Editing an antibody Fv against a DUF2917 domain-containing protein

The target was a DUF2917 domain-containing protein from Burkholderiales.

Target sequence, possibly one domain of the protein: MLQLPTPLVLQLSDGQLLRWTQAMAVTLRVIAGRVWVTRPGDPDDHFLDAGDQLKIDARSRALIGAEGEARVAVDAA

Starting Fv, numbered sequentially along each chain: VH: QVKLVQSGAEVKKPGASVKVSCKASGYTFKKSVIAWVRQAPGQGLEWIGEIATKRGAKNYAQKFQGRATMTADTSTSTVYMELSSLRSEDTAVYYCARVSRRELVLDVWGQGTTVTVSS VL: DIQMTQSPSSLSASVGDRVTITCQASQDIDDLLNWYQQKPGKAPKLLIYYANKLQSGVPSRFSGSGSGTDYTFTISSLQPEDIATYYCQQDDLFPMTFGGGTKVEIK

Predicted structure:
Amino acid sequence: MLQLPTPLVLQLSDGQLLRWTQAMAVTLRVIAGRVWVTRPGDPDDHFLDAGDQLKIDARSRALIGAEGEARVAVDAA
Amino acid sequence: QVKLVQSGAEVKKPGASVKVSCKASGYTFKKSVIAWVRQAPGQGLEWIGEIATKRGAKNYAQKFQGRATMTADTSTSTVYMELSSLRSEDTAVYYCARVSRRELVLDVWGQGTTVTVSS
Amino acid sequence: DIQMTQSPSSLSASVGDRVTITCQASQDIDDLLNWYQQKPGKAPKLLIYYANKLQSGVPSRFSGSGSGTDYTFTISSLQPEDIATYYCQQDDLFPMTFGGGTKVEIK
Repeated sequence: MLQLPTPLVLQLSDGQLLRWTQAMAVTLRVIAGRVWVTRPGDPDDHFLDAGDQLKIDARSRALIGAEGEARVAVDAA
Repeated sequence: QVKLVQSGAEVKKPGASVKVSCKASGYTFKKSVIAWVRQAPGQGLEWIGEIATKRGAKNYAQKFQGRATMTADTSTSTVYMELSSLRSEDTAVYYCARVSRRELVLDVWGQGTTVTVSS
Repeated sequence: DIQMTQSPSSLSASVGDRVTITCQASQDIDDLLNWYQQKPGKAPKLLIYYANKLQSGVPSRFSGSGSGTDYTFTISSLQPEDIATYYCQQDDLFPMTFGGGTKVEIK
């Protein structure tokens, strides 16, 4: 189980894809840039711009892709 | 029915590059993620990276960062993986596989492409 | 990277035997472990995901169990078509890593 210090800020380069496989629930909060997020069982990608948030439930997985340079905070749910 | 068909076998010399293709059919290519996995002779499986086909977002294992390049062509529903600066230890069967949307597991695999690097 | 230690490396058993393969992760992987079957000259095929969930279309004689660092794959009654190499794979920590494989043969 990956333990993450909070606050955690992810730096994503243009075109970077990140797997998110954390057991605990988190809220992704976009500080800068634009990302898209996929979740298991969700038919559509969730596009997030700066200021947007998305909750990822416990034991859920996601793929996060960056459009341009992006910074994403990971907060405890 | 979901199917991944890969390009044919390649023989290369050390220092060359190889580009393997993986053509998808039977599902929505634009909303998919394709992973690449290789298997050296008599050895296990090694994950190389994955590409989200919609915008080309990529994730490479650190071992392959800088040598592997994945691209997607939505007009032909094809993903490519190029490996540069080939060495004899790159001799392997290279597989593409679909990452399932619900489980994020490798649920459909291509038939494999044998790449042989010999001097 | 998470190391996956799989045992045994090979085994030989009779049709109808119960076959057990183990896989040990170098750290807790929170049940994010998959099992694949690979027949000679063919691509791997997913059998079990999330430690114990059976992939659609896979015979019920295949099963998985375990937690934490220790996982087990079982064929309850070995059939001739089960001749293959079996691999475990973790999906908890990037990059995904595979066990070394277990070659299963019929006596």

Every structure and effect on binding described here came from computation, not from an experiment.

In trial 1, heavy-chain E50D/A57Q/L104H was predicted to weaken binding relative to the start. E50 had formed a salt bridge with target R19, A57 had rested against target L17, and L104 had lain against target R61 and L63. The variant could not be placed reliably, but a shorter acid may have reached the arginine less well, and polar histidine may have been a poor substitute for leucine.

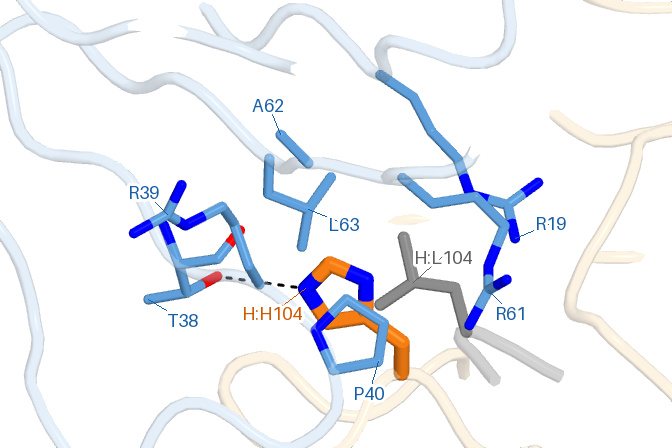
Heavy-chain L104H, with the old side chain gray, the new one orange, and target residues including R19, R61 and L63 blue. Throughout, dashed lines are the polar contacts of just the one model drawn; only those that persist from model to model count as bonds in the text.

Trial 2 combined heavy-chain L104R with light-chain D31G/L32I, and predicted binding weakened. Both leucines had touched target R61, while light-chain D31 had no lasting contact. The new arrangement was uncertain, though an arginine beside target R61 would plausibly bring like charges together.

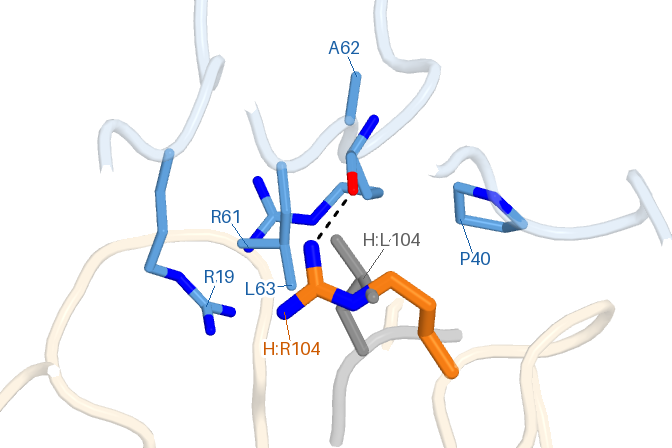
Heavy-chain L104R beside target R19, P40, R61 and L63.

Heavy-chain L104F with light-chain D31N, in trial 3, left predicted binding about the same and was not kept. The phenylalanine spread across target T38 to P40 and R61 to L63, and heavy-chain R101 gained hydrogen bonds. However, position 104 lost its backbone hydrogen bond to target R19, and heavy-chain V33 lost contact with target L63. Light-chain N31 stayed off the target. Gains and losses may have cancelled.

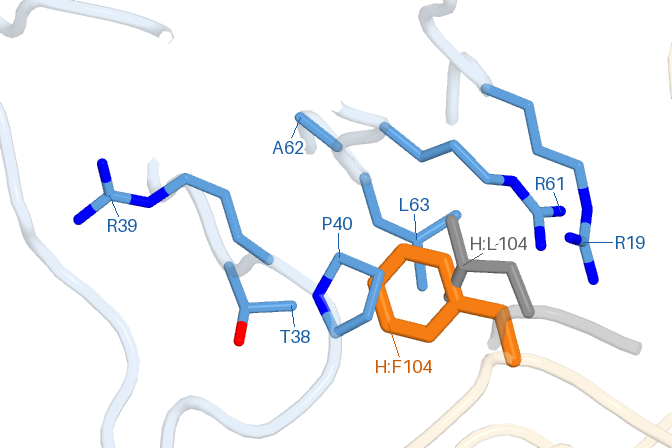
Heavy-chain L104F among target R19, T38 to P40 and R61 to L63.

Trial 4, heavy-chain K31R/E50Y with light-chain D92G, was predicted to weaken binding. K31 had paired with target D44 and E50 with target R19, while the backbone of D92 had hydrogen-bonded to target T21. No dependable pose emerged. Tyrosine cannot replace glutamate in a salt bridge, which is one possible cause.

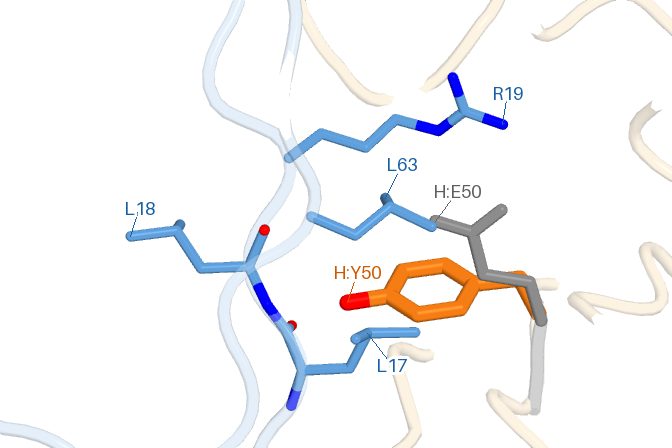
Heavy-chain E50Y, overlaid on the earlier design's pose, near target L17, L18, R19 and L63.

For trial 5, heavy-chain N59H/L104T with light-chain D28S, the prediction was weaker binding. N59 had leaned on target L17, and D28 had no steady partner. The new contacts were unresolved, but threonine, shorter and more polar than leucine, would probably cover target R61 and L63 less well.

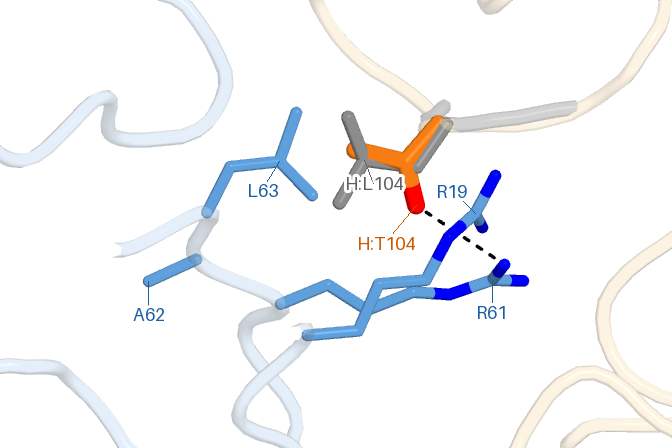
Heavy-chain L104T with target R19, R61, A62 and L63.

Trial 6 introduced heavy-chain A52D/R101E and light-chain Y50W, which were predicted to weaken binding. A52 had sat against target L17 and W36, R101 had formed a salt bridge with target D45, and Y50 had hydrogen-bonded to target R61. Although the variant's placement was unclear, chemistry suggests two liabilities: a charge on a hydrophobic patch, and an acid facing an acidic loop.

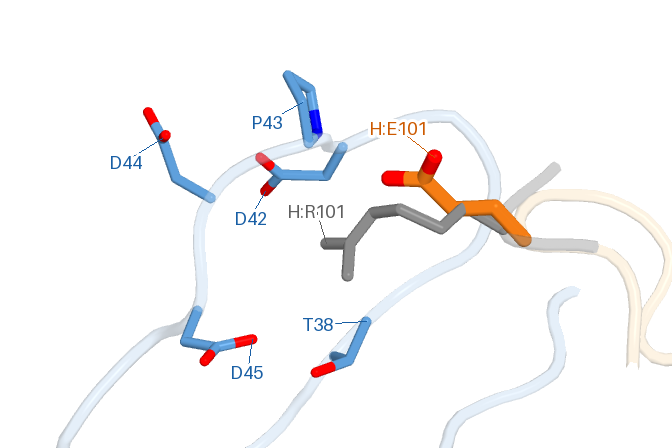
Heavy-chain R101E beside target T38 and D42 to D45.

In trial 7, heavy-chain N59D/L104T with light-chain D31R weakened predicted binding. The edits changed the neighbor of target L17 and again removed the leucine from target R61 and L63. With no trustworthy structure, the threonine shared with trial 5 was a suspect, though neither trial isolated it.

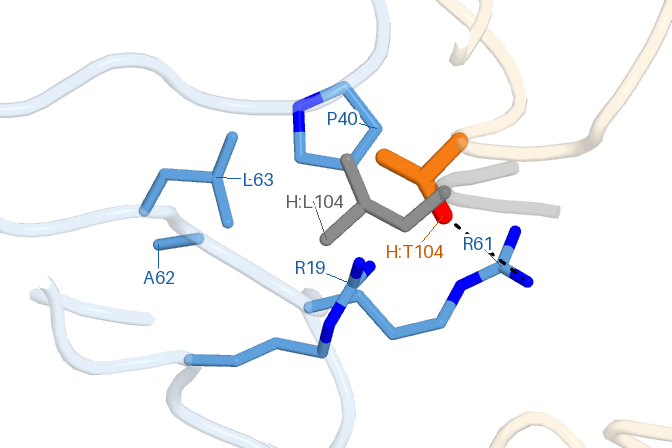
Heavy-chain L104T near target R19, P40, R61 and L63.

Heavy-chain V99P/R101K, in trial 8, was predicted to weaken binding. V99 had only grazed target R19, whereas R101 had engaged both target D45 and the backbone of target D42. The complex could not be modelled with confidence. Lysine keeps the charge but may not bridge both sites as arginine did, and proline may have distorted CDR-H3.

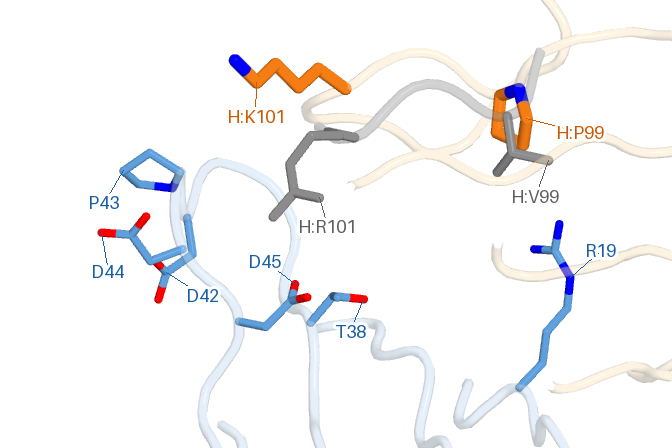
Heavy-chain V99P/R101K, overlaid on the earlier design's pose, with target R19, T38 and D42 to D45.

Trial 9, heavy-chain K54Y/K58M/N59E, made little difference to predicted binding and was set aside. Y54 gained contact with target F47, and E59 still touched target L17. M58 preserved the hydrogen bonds to target G15 and L17. These ran from backbone to backbone, which probably explains why they survived a change of side chain.

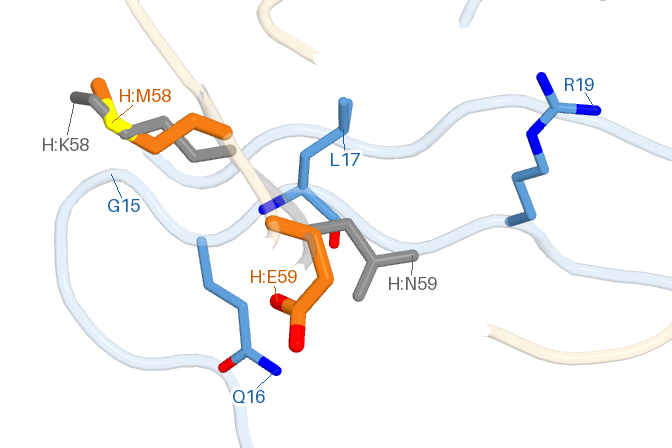
Heavy-chain K58M/N59E alongside target G15, Q16, L17 and R19.

With heavy-chain A52L/R55H in trial 10, binding was predicted to weaken. A52 had touched target L17 and W36, and R55 had formed a salt bridge with target E67. No reliable geometry was obtained. A mostly neutral histidine would probably give up that bridge, while the fit of the leucine remained unknown.

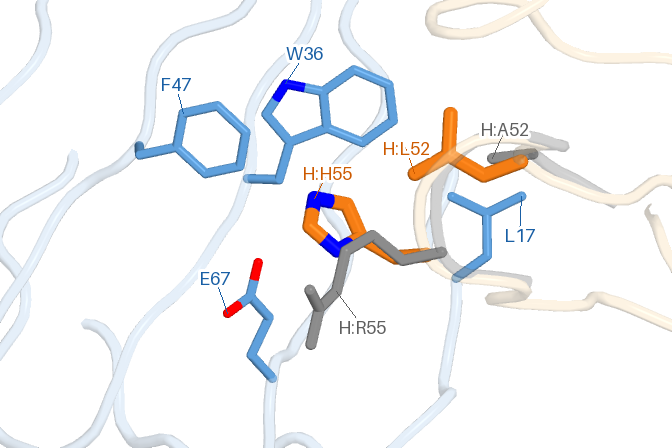
Heavy-chain A52L/R55H near target L17, W36, F47 and E67.

Trial 11 paired heavy-chain L104V with light-chain L32I and was predicted to weaken binding. Both leucines had rested on target R61, and the contacts of their replacements were uncertain. Valine and isoleucine are also hydrophobic but branch closer to the backbone, so shape may have mattered.

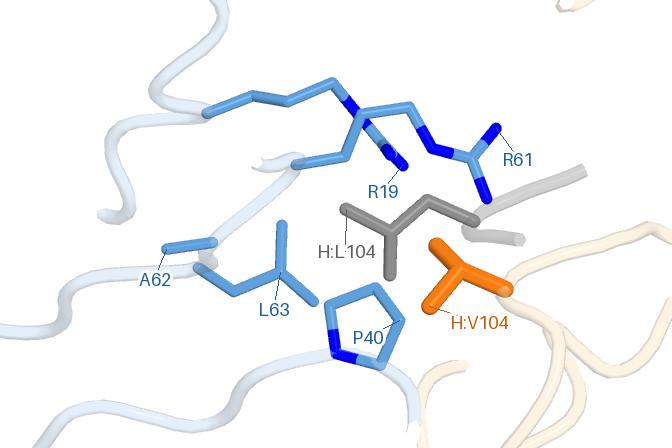
Heavy-chain L104V with target R19, P40, R61 and L63.

In trial 12, heavy-chain G56S/A57T/R101V gave weaker predicted binding, leaving the start as the best design so far. The small G56 and A57 had lain near target G15 and L17, and larger residues may have crowded that strand. Valine also could not supply the salt bridge from R101 to target D45. The pose was too uncertain to separate these possibilities.

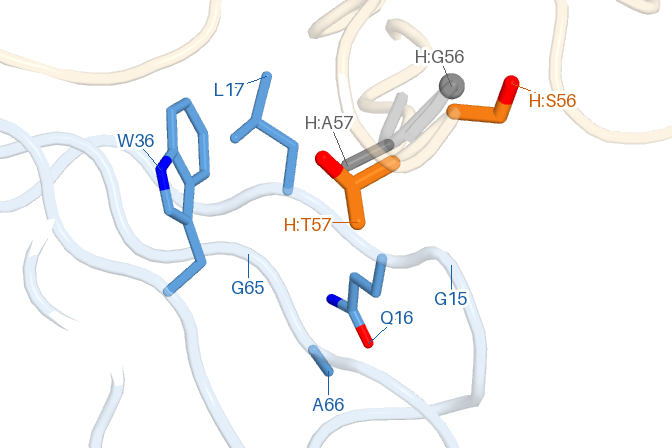
Heavy-chain G56S/A57T near target G15 to L17, W36, G65 and A66.

Trial 13, heavy-chain A52F with light-chain D92L/F94Y, was predicted to strengthen binding and became the best design so far. F52 kept the alanine's contacts with target L17 and W36 and extended to target T38 and L63. Its flat ring may have filled this largely hydrophobic surface in a way that aspartate or leucine could not. Light-chain Y94, unlike the phenylalanine before it, settled against target L18 and R19 and hydrogen-bonded to the latter's backbone, while light-chain L92 lost the hydrogen bond to target T21. Target D45 exchanged its salt bridge with heavy-chain R101 for bridges with heavy-chain K31, K54 and R55. All three edits were carried forward, and none could be credited alone.

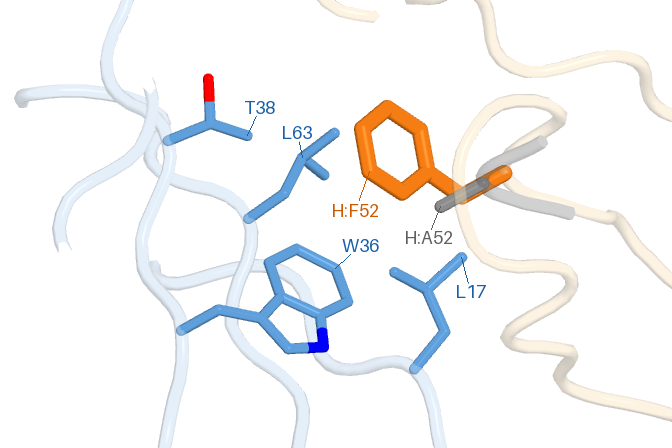
Heavy-chain A52F with target L17, W36, T38 and L63.

Trial 14 added heavy-chain K31P and light-chain D91R to that design and was predicted to weaken binding greatly. K31 had bonded to target D45 and the backbone of target P43, and D91 had lightly touched target R19 and T21. The variant had no credible placement. Proline would remove the lysine's charge, and the new arginine might repel target R19.

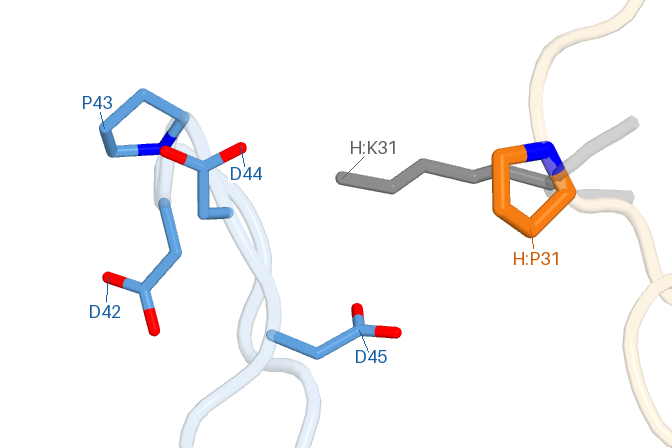
Heavy-chain K31P, overlaid on the earlier design's pose, beside target D42 to D45.

Heavy-chain A57Q/K58A, in trial 15, weakened predicted binding and was dropped. A58 retained the backbone bonds to target G15 and L17. Q57 reached target G15 and G65 and hydrogen-bonded to the backbone of target A66, but lost the alanine's contact with target W36. Heavy-chain R55 also lost its bridge to target D45. The added contacts apparently did not make up for these losses.

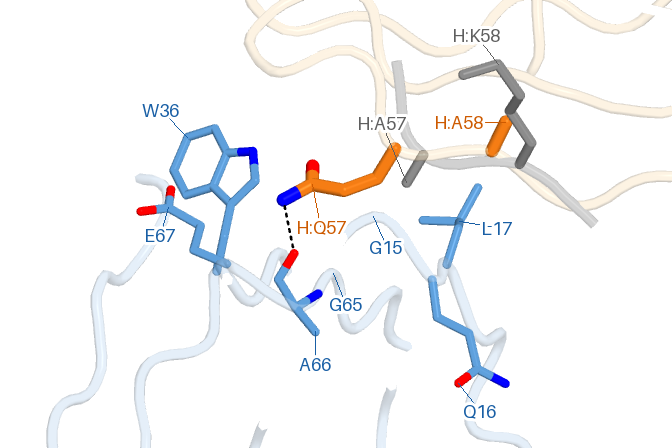
Heavy-chain A57Q/K58A among target G15 to L17, W36 and G65 to E67.

In trial 16, heavy-chain R55Y with light-chain L32Y was predicted to strengthen binding, and both edits were kept. Y55 gave up salt bridges to target D45 and E67 but stayed against target W36 and F47 and hydrogen-bonded to D45. Tyrosine may suit this border between aromatic and acidic residues because it offers both a ring and a hydroxyl. Light-chain Y32 kept the contact with target T21, added a hydrogen bond to its backbone and reached target R61. Either tyrosine, or both, could have been responsible.

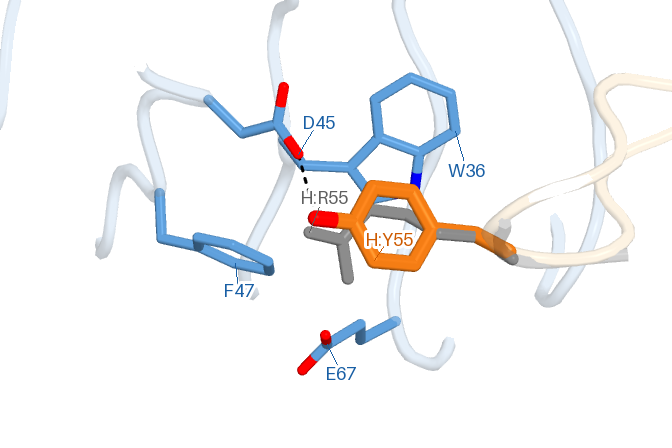
Heavy-chain R55Y beside target W36, D45, F47 and E67.

Trial 17, heavy-chain V33L/R102K/E103D, strengthened predicted binding and became the best design so far. The longer L33 pressed against target L63, which valine had only brushed. K102 touched target P40 more lightly than arginine had, and D103 kept a backbone hydrogen bond to target R61. The unedited heavy-chain R101 traded a bond to the backbone of target R39 for bonds to those of target T38 and R61, and met target P40. Closer packing or a resettled CDR-H3 may explain the gain.

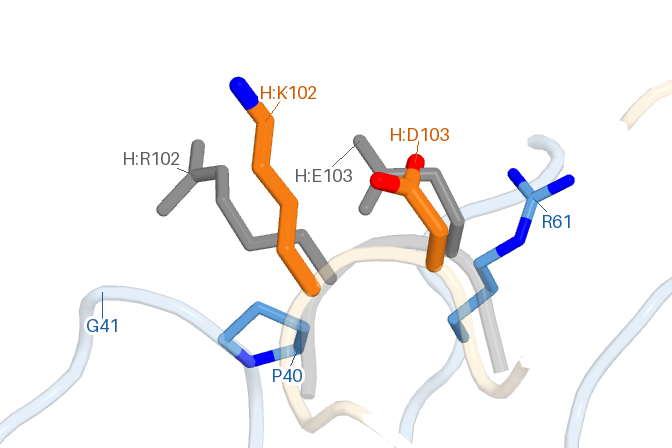
Heavy-chain R102K/E103D near target P40, G41 and R61.

Heavy-chain T28N/L106M, in trial 18, was predicted to strengthen binding and was kept. Neither position touched the target consistently before or after, so the contacts did not explain the result.

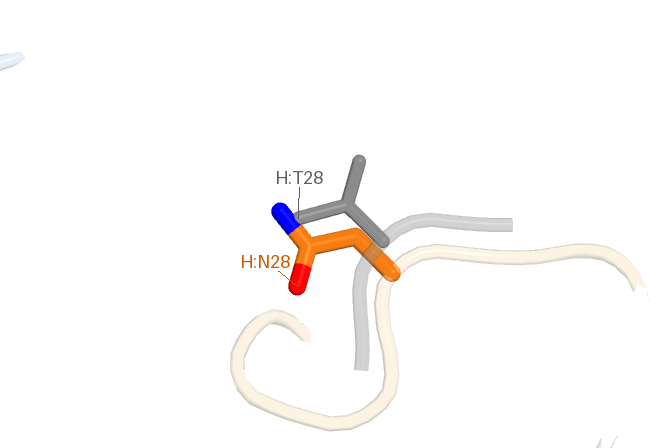
Heavy-chain T28N, with no target residue close enough to be drawn.

The design from trial 18 was the best overall and was predicted to bind far more strongly than the start, with a confidently modelled interface. It carried heavy-chain T28N/V33L/A52F/R55Y/R102K/E103D/L106M and light-chain L32Y/D92L/F94Y.

Final sequence: VH: QVKLVQSGAEVKKPGASVKVSCKASGYNFKKSLIAWVRQAPGQGLEWIGEIFTKYGAKNYAQKFQGRATMTADTSTSTVYMELSSLRSEDTAVYYCARVSRKDLVMDVWGQGTTVTVSS VL: DIQMTQSPSSLSASVGDRVTITCQASQDIDDYLNWYQQKPGKAPKLLIYYANKLQSGVPSRFSGSGSGTDYTFTISSLQPEDIATYYCQQDLLYPMTFGGGTKVEIK

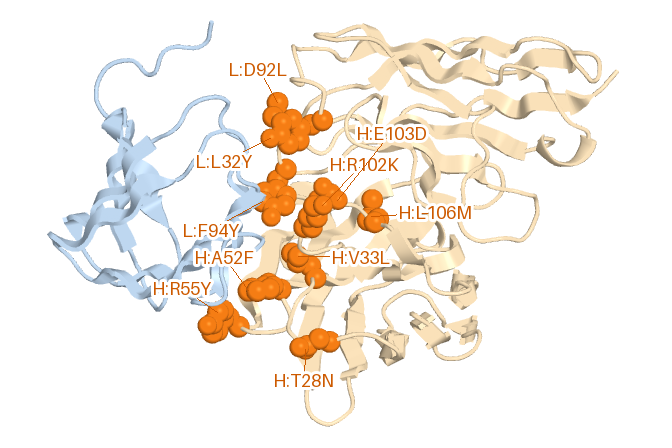
The final complex, with the target pale blue, the binder pale orange and side chains that differ from the start as orange spheres.

Against this target, the predictions favored aromatic and hydrophobic side chains over the strand residues L17, W36, F47 and L63. Heavy-chain F52, Y55 and L33 supplied them, beside a small heavy-chain A57. The backbone of heavy-chain position 58 paired with target G15 and L17 whether it carried lysine, methionine or alanine. The favored designs also had tyrosines at light-chain 32 and 94, against target T21 and against L18 and R19 respectively. In CDR-H3, they kept heavy-chain R101 for its hydrogen bonds to target T38 and R61, and a large hydrophobic residue at heavy-chain 104, where leucine served and phenylalanine appeared tolerable. Opposite charges completed the interface: heavy-chain E50 with target R19, heavy-chain K54 with target D45, and light-chain D30 with target R59.

The predictions disfavored variants that replaced heavy-chain E50 or R101, enlarged heavy-chain A57, or put a shorter, polar or charged residue at heavy-chain 104. The largest predicted loss came from heavy-chain K31P with light-chain D91R. Because every trial changed several residues together, these preferences are inferences from combinations of edits.